# Minibinder mutations against a bacterial helix-turn-helix regulator

The target is a bacterial helix-turn-helix transcriptional regulator.

Target sequence: MAMSRTLFFSRLKSLTGKAPQEFIRLIRLQNAAELLKNGYSVSDASIQSGFANSKYFSSLFKKTFGVQPSKFQHPD

Starting binder: PKSPEEQWMDLLGDLVEVYLAAQDSGEAAELARLRERFEARFRRIESHLRENGLITDKRLEAIEFVRSQFAKTLAEQERAVAAQ

Predicted structure:
């Protein structure tokens, strides 16, 4: 029998020290990066990856990937 | 660029993504692909931890925990597909 997602992330938190929201955030940022590479706009990548606030998304993306989402999509 | 320790959490997130995808899958071909992808990502995490001196009991427990839950999920989904 498969464990509930709530219990799964709770156990993962106890093993890694990271809250469930941090794992979801990382997955969402990776999904957003993929969408950007595939030509989605920054706004669409943010929304489709589950971020409600584009300023927060851009700030967190830059912290994680080292560049703003638009620069990631159009690197020199 | 990310440190090896920051990269460890990204790789763990990649592994968890495959586990979540298996929970949502109902097709035999997709389940077979997810099994292969999980094994590849699991080996990648093990190699990353080993090569960078990042092996700890807690990190090994974390990836083994995800592996255990993936195996249970995959077995349940494969049985459901076989019963169709």
């Amino acid at each position: 029998m498969a464990m509930s997602r709530t219990l799964f992330f709770s156990r993962l938190k106890s093993l890694t020290g990271k809250a469930p929201q941090e794992f979801i955030r990382l997955i969402r940022l990776q999904n957003a990066a993929e969408l950007l590479k595939n030509g989605y706009s920054v706004s669409d990548a943010s929304i489709q990856s589950g971020f409600a606030n584009s300023k927060y998304f851009s700030s967190l993306f830059k912290k994680t990937f080292g560049v703003q989402p638009s620069k990631f999509q159009h690197p020199d | 660029p990310k440190s090896p320790e920051e990269q460890w959490m990204d790789l763990l997130g990649d592994l968890v993504e495959v586990y979540l995808a298996a929970q949502d899958s109902g097709e035999a071909a997709e389940l077979a692909r997810l099994r292969e992808r999980f094994e590849a990502r699991f080996r990648r995490i093990e190699s990353h931890l080993r090569e960078n001196g990042l092996i700890t009991d807690k990190r090994l427990e974390a990836i083994e925990f995800v592996r255990s839950q993936f195996a249970k999920t995959l077995a349940e989904q494969e049985r459901a597909v076989a019963a169709q």

Every structure and outcome here is computed by structure prediction, and no binding has been measured.

## Binder position 65 and accompanying sites

The first variant changes binder Leu12 to Asn in helix 1, and Phe65 to Val and Gln69 to Met in helix 3. The starting design has no reliable placement on the target, so its residues have no assignable contacts. The variant is predicted to associate less readily than the start. It too lacks a dependable pose, and the loss cannot be traced to any one mutation.

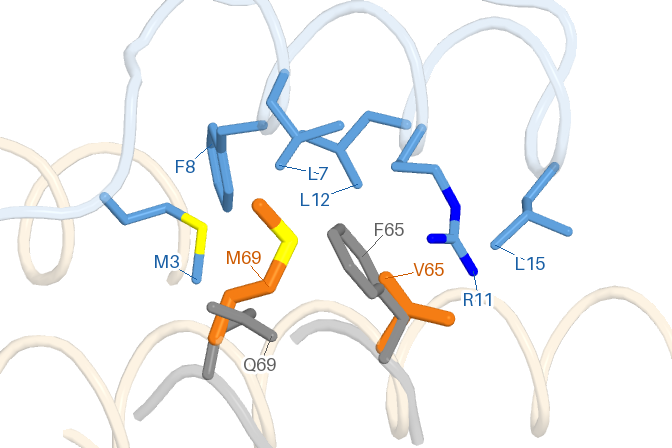
Phe65 to Val and Gln69 to Met near target Phe8, Arg11, Leu12 and Leu15, with old side chains gray, new ones orange and target residues blue. In every panel, a dashed line is a polar contact in that particular model; the text follows the consensus of the predictions, so the two can differ.

Binder Phe65 to Asn, made alone, replaces an aromatic ring with a small polar amide. Predicted binding is impaired. The pose remains uncertain, but the result suggests that this position needs nonpolar surface.

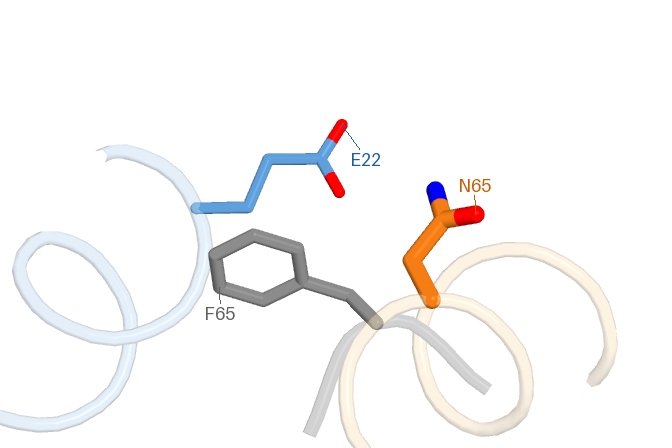
Phe65 to Asn near target Glu22, with the old binder laid onto the new pose.

The next variant combines binder Leu12 to Tyr and Gln23 to Asn, both in helix 1, with Phe65 to Tyr. According to the prediction, it binds worse than the start. No trustworthy contacts emerge. Keeping a ring at position 65 is evidently not enough in this combination, although any of the mutations could be responsible.

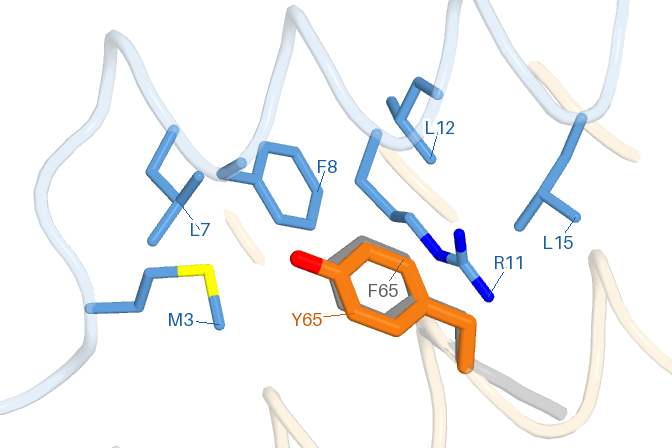
Phe65 to Tyr near target Met3, Phe8, Arg11, Leu12 and Leu15.

## The N-terminal loop and helix 3

Pro1 to Gly loosens the binder's N-terminal residue. The predicted affinity comes out about even with that of the start, which remains the best design so far. The complex is still ill defined, and added flexibility at the chain end seems to matter little.

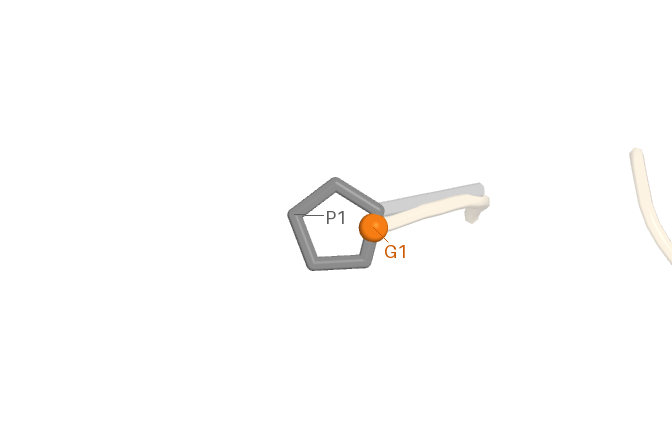
Pro1 to Gly, with the old binder laid onto the new pose and no target residue close enough to draw.

Binder Phe65 to Met exchanges the ring for a flexible, nonpolar chain. In the model, this looks like a neutral change. The binder still has no settled position, but the contrast with Asn suggests that hydrophobic character matters more here than aromaticity.

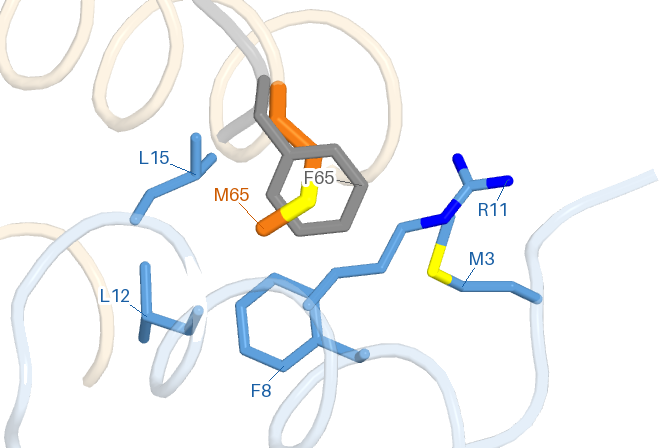
Phe65 to Met near target Met3, Phe8, Arg11, Leu12 and Leu15.

Glu61 to Arg reverses a charge one turn earlier in binder helix 3. The variant is expected to associate about as readily as the start. Its placement is unresolved, and it reveals no preference for either charge.

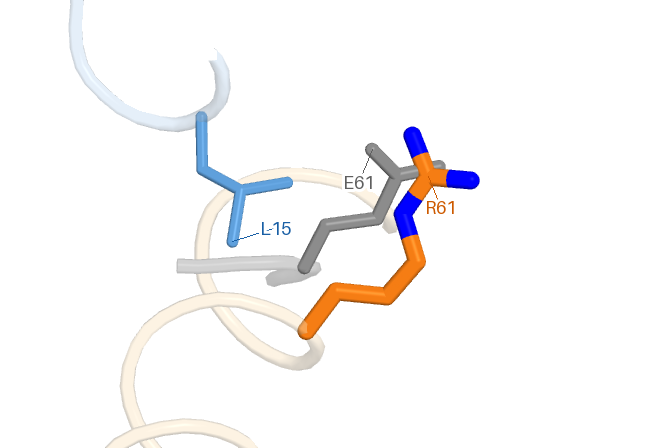
Glu61 to Arg near target Leu15.

Binder Gln69 to Glu adds a negative charge with almost no change in shape. Computed binding is essentially unchanged, and the charge does not produce a reliable pose.

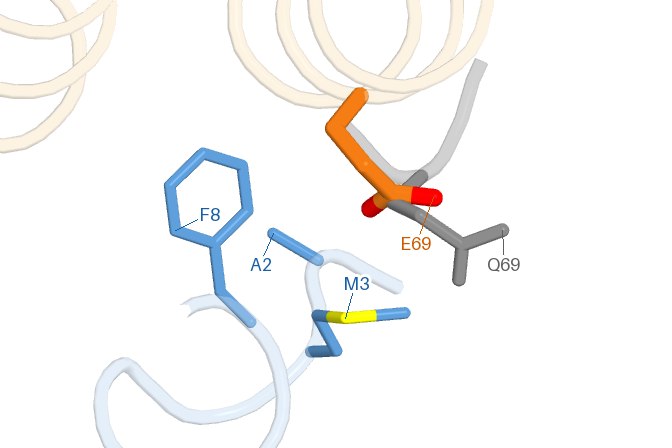
Gln69 to Glu near target Ala2, Met3 and Phe8.

Glu76 to Ala removes an acidic side chain farther along binder helix 3. The prediction has this variant binding much as the start does. Without a defined interface, that says little about what Glu76 might do in a well-seated binder.

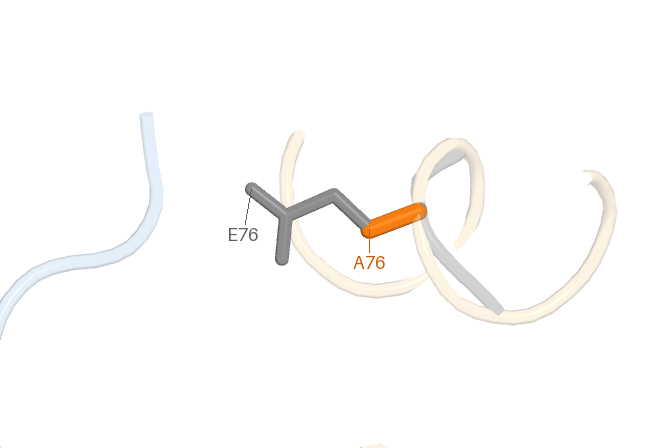
Glu76 to Ala, with the old binder laid onto the new pose and no target residue within drawing range.

Binder Lys2 to Tyr, in the N-terminal loop, is combined with Phe65 to Ser and Gln69 to His. The modelled affinity falls behind that of the start. Contacts again cannot be assigned. Ser, like Asn, is small and polar and could account for the loss, but its effect is not isolated.

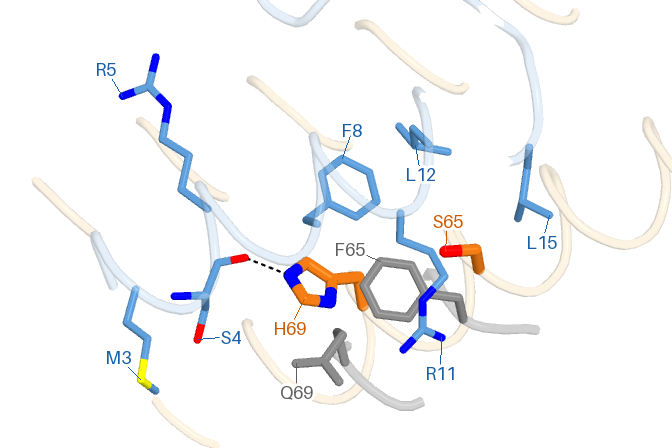
Phe65 to Ser and Gln69 to His near target Met3, Arg5, Phe8, Arg11, Leu12 and Leu15.

## Helix 1 around positions 16 and 20

Val16 to His puts a polar ring in place of a small hydrophobic side chain in binder helix 1. By the prediction, this is a step backward from the start. The pose is too uncertain to show why, though a polar group would be costly at a site that needs to be buried.

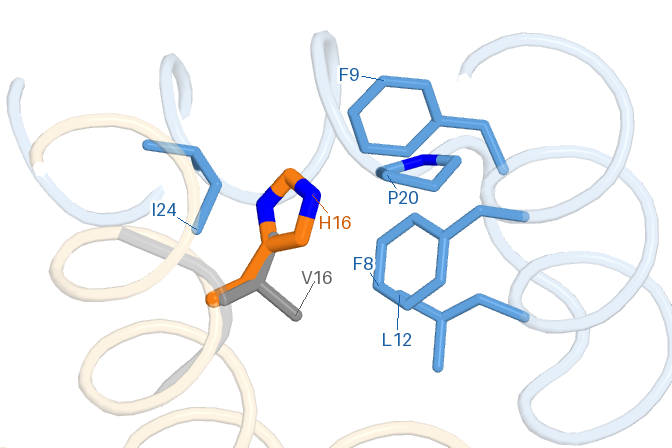
Val16 to His near target Phe8, Phe9, Leu12, Pro20 and Ile24, with the old binder laid onto the new pose.

Binder Val16 to Leu enlarges the same side chain while keeping it aliphatic. This variant is predicted to associate as readily as the start, still without a firm placement. Taken with His, it suggests that position 16 tolerates some extra size better than it tolerates polarity.

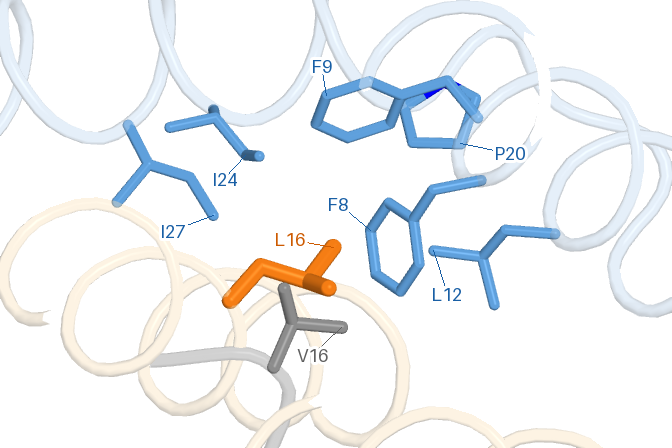
Val16 to Leu near target Phe8, Phe9, Leu12, Pro20, Ile24 and Ile27.

Binder Leu20 to Val shortens a hydrophobic side chain one turn farther on. Predicted binding is about the same, and the binder's position on the target remains in doubt.

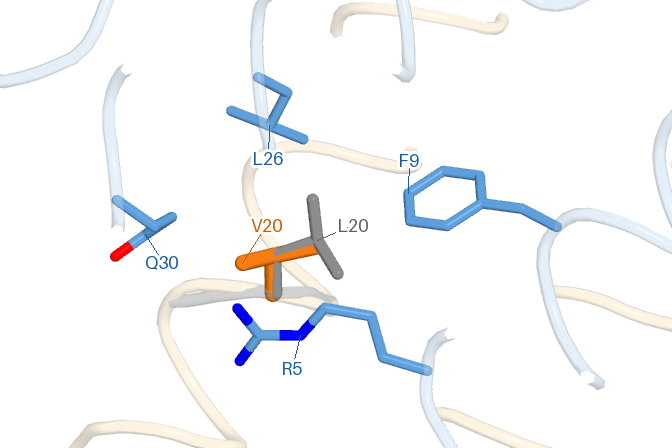
Leu20 to Val near target Arg5, Phe9, Leu26 and Gln30, with the old binder laid onto the new pose.

Binder Lys2 to Trp, Asp10 to Asn and Leu20 to Glu are made together. According to the prediction, the variant binds no differently from the start, which is still the best design so far. No credible interface appears, and opposing effects could be hidden within the combination.

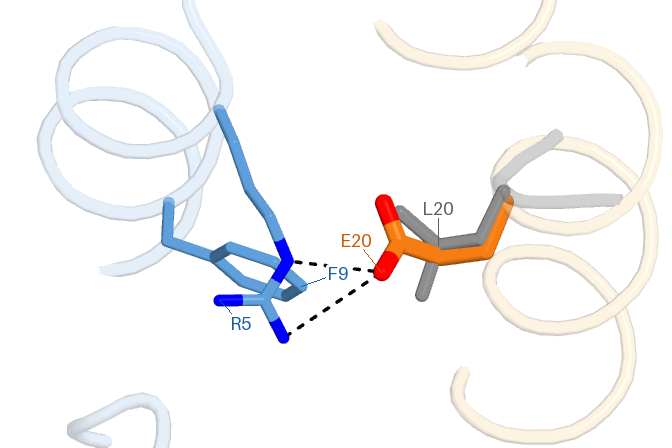
Leu20 to Glu near target Arg5 and Phe9, with the old binder laid onto the new pose.

## Helix 1 from position 10 to 14

Binder Asp10 to Ile replaces a short acidic side chain, whose partners are unknown, with a branched hydrophobic one. The predicted affinity comes out ahead of the start, and this variant becomes the best design so far. The binder now takes a defined pose. Ile10 rests against target Gln30 and Thr64, and its backbone hydrogen bonds to Gln30. A larger, uncharged side chain probably fills this site better than Asp. Removing the charge may not suffice, since the variant carrying Asn10 shows no gain, albeit with other mutations present.

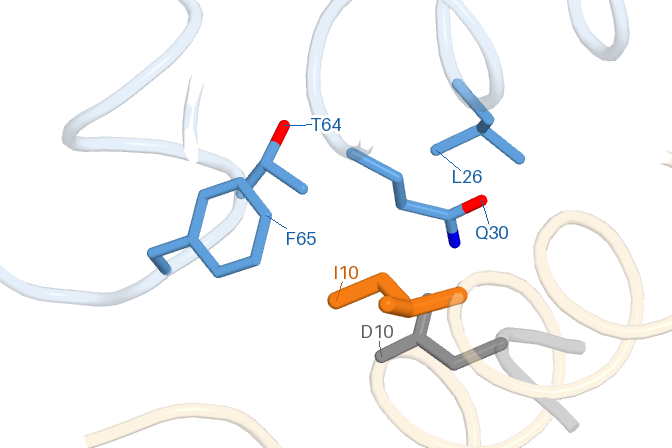
Asp10 to Ile near target Leu26, Gln30, Thr64 and Phe65.

With Ile10 retained, binder Asp14 to Pro alters a residue whose backbone hydrogen bonds to target Gln30. The modelled result is about level with the best design so far, and Asp14 is kept. Pro14, which has no backbone NH, simply lies against Gln30, and the backbone bond from Ile10 also disappears. Meanwhile, binder Met9 gains contact with target Thr16, binder Val16 with target Phe23, and binder Leu20 with target Phe9. The added packing may offset the lost hydrogen bonds.

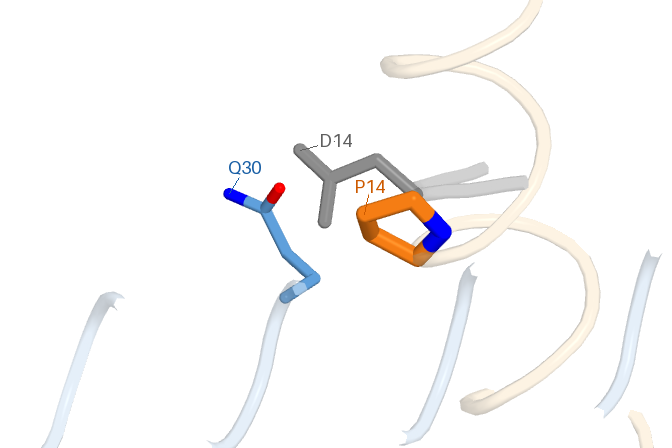
Asp14 to Pro beside target Gln30.

The next variant changes binder Lys2 to Phe, Ile10 to His and Asp14 to Asn. Lys2 hydrogen bonds to the backbone of target Lys63 and lies along target Lys63, Thr64 and Phe65. Ile10 touches target Gln30 and Thr64, and both it and Asp14 bond to Gln30 through their backbones. The variant is expected to associate as readily as the best design so far, and it is not carried forward.

Phe2 keeps the contact with target Thr64 and Phe65 but loses Lys63. His10 and Asn14 keep their backbone bonds and add side-chain hydrogen bonds to Gln30, while binder Val16 now meets target Ile27. His10 still reaches Thr64, so position 10 may not need to be strictly hydrophobic. The extra hydrogen bonds bring no net predicted gain, perhaps because they replace bonds to water.

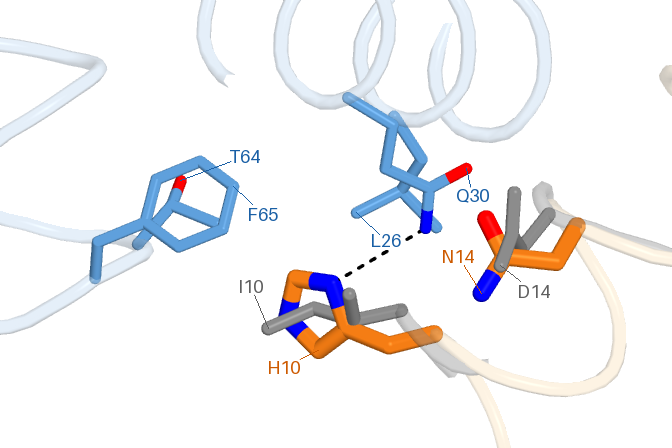
Ile10 to His and Asp14 to Asn near target Leu26, Gln30, Thr64 and Phe65.

Binder Gly13 to Ala adds a methyl group to a residue that only grazes target Ile27 and Gln30. Predicted binding is improved, and Ala13 joins Ile10 in the best design so far. The methyl group sits against target Leu26. It likely fills a small hydrophobic gap, and because Ala favors a helix more than Gly does, it may also steady helix 1.

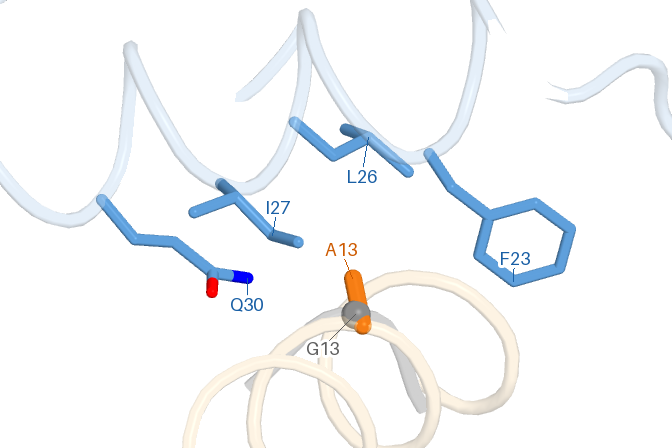
Gly13 to Ala near target Phe23, Leu26, Ile27 and Gln30.

## Contacts around the target's N-terminal region

Binder Leu20 to Asp changes a residue that lies against target Arg5 and Phe9 and hydrogen bonds to Arg5 through its backbone. According to the prediction, the variant binds worse than the best design so far, so Leu20 stays.

Asp20 forms a salt bridge with Arg5 but gives up the contact with Phe9. Binder Gln23 loses its hydrogen bond to Arg5, and binder Asp24 loses its salt bridge to the same residue. Binder Glu76 also leaves target Met1, although binder Lys72 gains contact with target Ala2. The new ion pair seems to displace existing ones at the cost of hydrophobic packing. The earlier variant with Glu20 shows no such penalty, but it has other mutations and a parent with no defined interface to disturb.

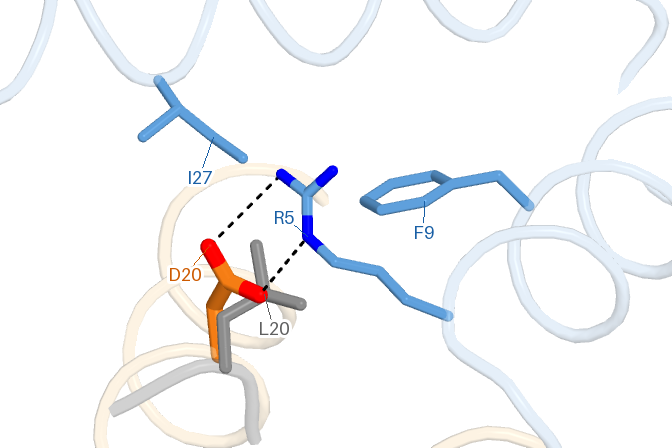
Leu20 to Asp near target Arg5, Phe9 and Ile27.

Binder Lys2 to Pro, Gln23 to Glu and Phe65 to Leu are introduced together. Beforehand, Lys2 bonds to the backbone of target Lys63 and touches target Thr64 and Phe65, and Gln23 hydrogen bonds to target Arg5. Binder Phe65 lies against target Met3, Phe8, Arg11, Leu12 and Leu15. The predicted affinity comes out far ahead of the best design so far, and all three mutations are kept.

Pro2 retains only the contact with target Phe65. Glu23 lies along Arg5 and forms a salt bridge with it, while binder Leu20 loses its backbone bond to Arg5 but keeps its packing. Leu65 holds the same target residues as the ring it replaces, apart from Met3, and binder Gln69 and Lys72 gain contact with target Ala2. Glu23 may help by pairing with Arg5 without sacrificing Leu20, and the smaller Leu65 may let helix 3 settle closer to the target. No variant separates these mutations, so the gain belongs to the set.

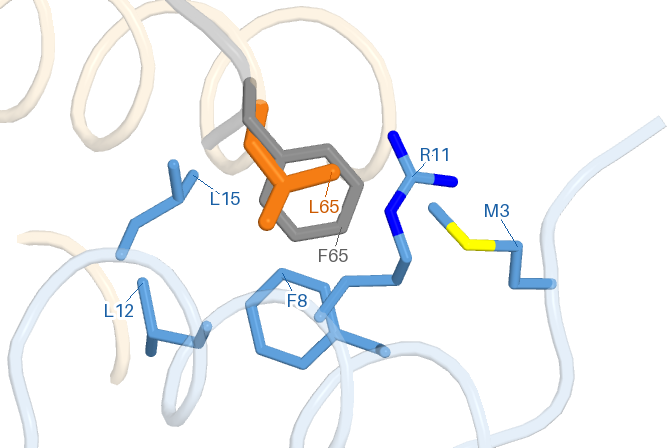
Phe65 to Leu near target Met3, Phe8, Arg11, Leu12 and Leu15.

## The assembled interface

The best design overall carries Lys2 to Pro, Asp10 to Ile, Gly13 to Ala, Gln23 to Glu and Phe65 to Leu. It has a confidently modelled interface and is predicted to bind far better than the start.

Final binder: PPSPEEQWMILLADLVEVYLAAEDSGEAAELARLRERFEARFRRIESHLRENGLITDKRLEAIELVRSQFAKTLAEQERAVAAQ

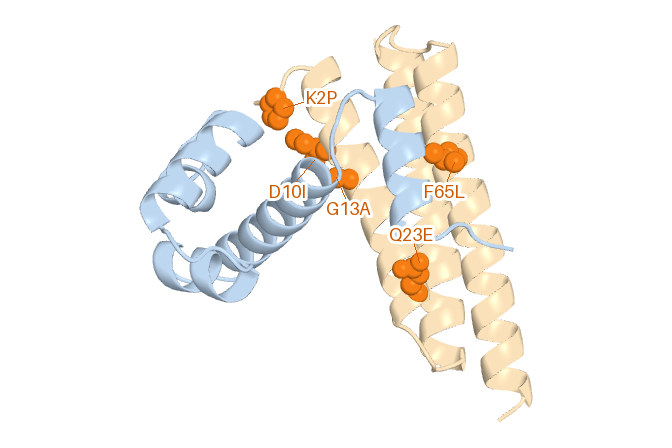
The whole final complex, with the target pale blue, the binder pale orange and the side chains that differ from the start shown as orange spheres.

The predictions favor a largely hydrophobic face built from binder helices 1 and 3, with polar contacts at its edges. In helix 1, Met9, Leu12, Val16, Tyr19 and Leu20 together cover target Phe8, Phe9 and Phe23. Position 16 suits an aliphatic residue, and position 13 does better with Ala than Gly against target Leu26. Position 10 appears to need a fairly large, uncharged side chain such as Ile that reaches target Thr64. Near target Gln30, extra hydrogen bonds bring no evident benefit.

In helix 3, position 65 favors a nonpolar side chain against target Phe8, Arg11, Leu12 and Leu15, with Leu present in the best combination. Binder Gln69 and Glu76 hydrogen bond to the backbone of the target's N-terminal loop. Target Arg5 is best met by acidic residues at binder positions 23 and 24, with Leu20 left to pack against it and Phe9.

The predictions argue against small polar residues at binder position 65, His at position 16 and Asp at position 20. More generally, they disfavor a salt bridge gained at the expense of hydrophobic packing and neighboring polar contacts.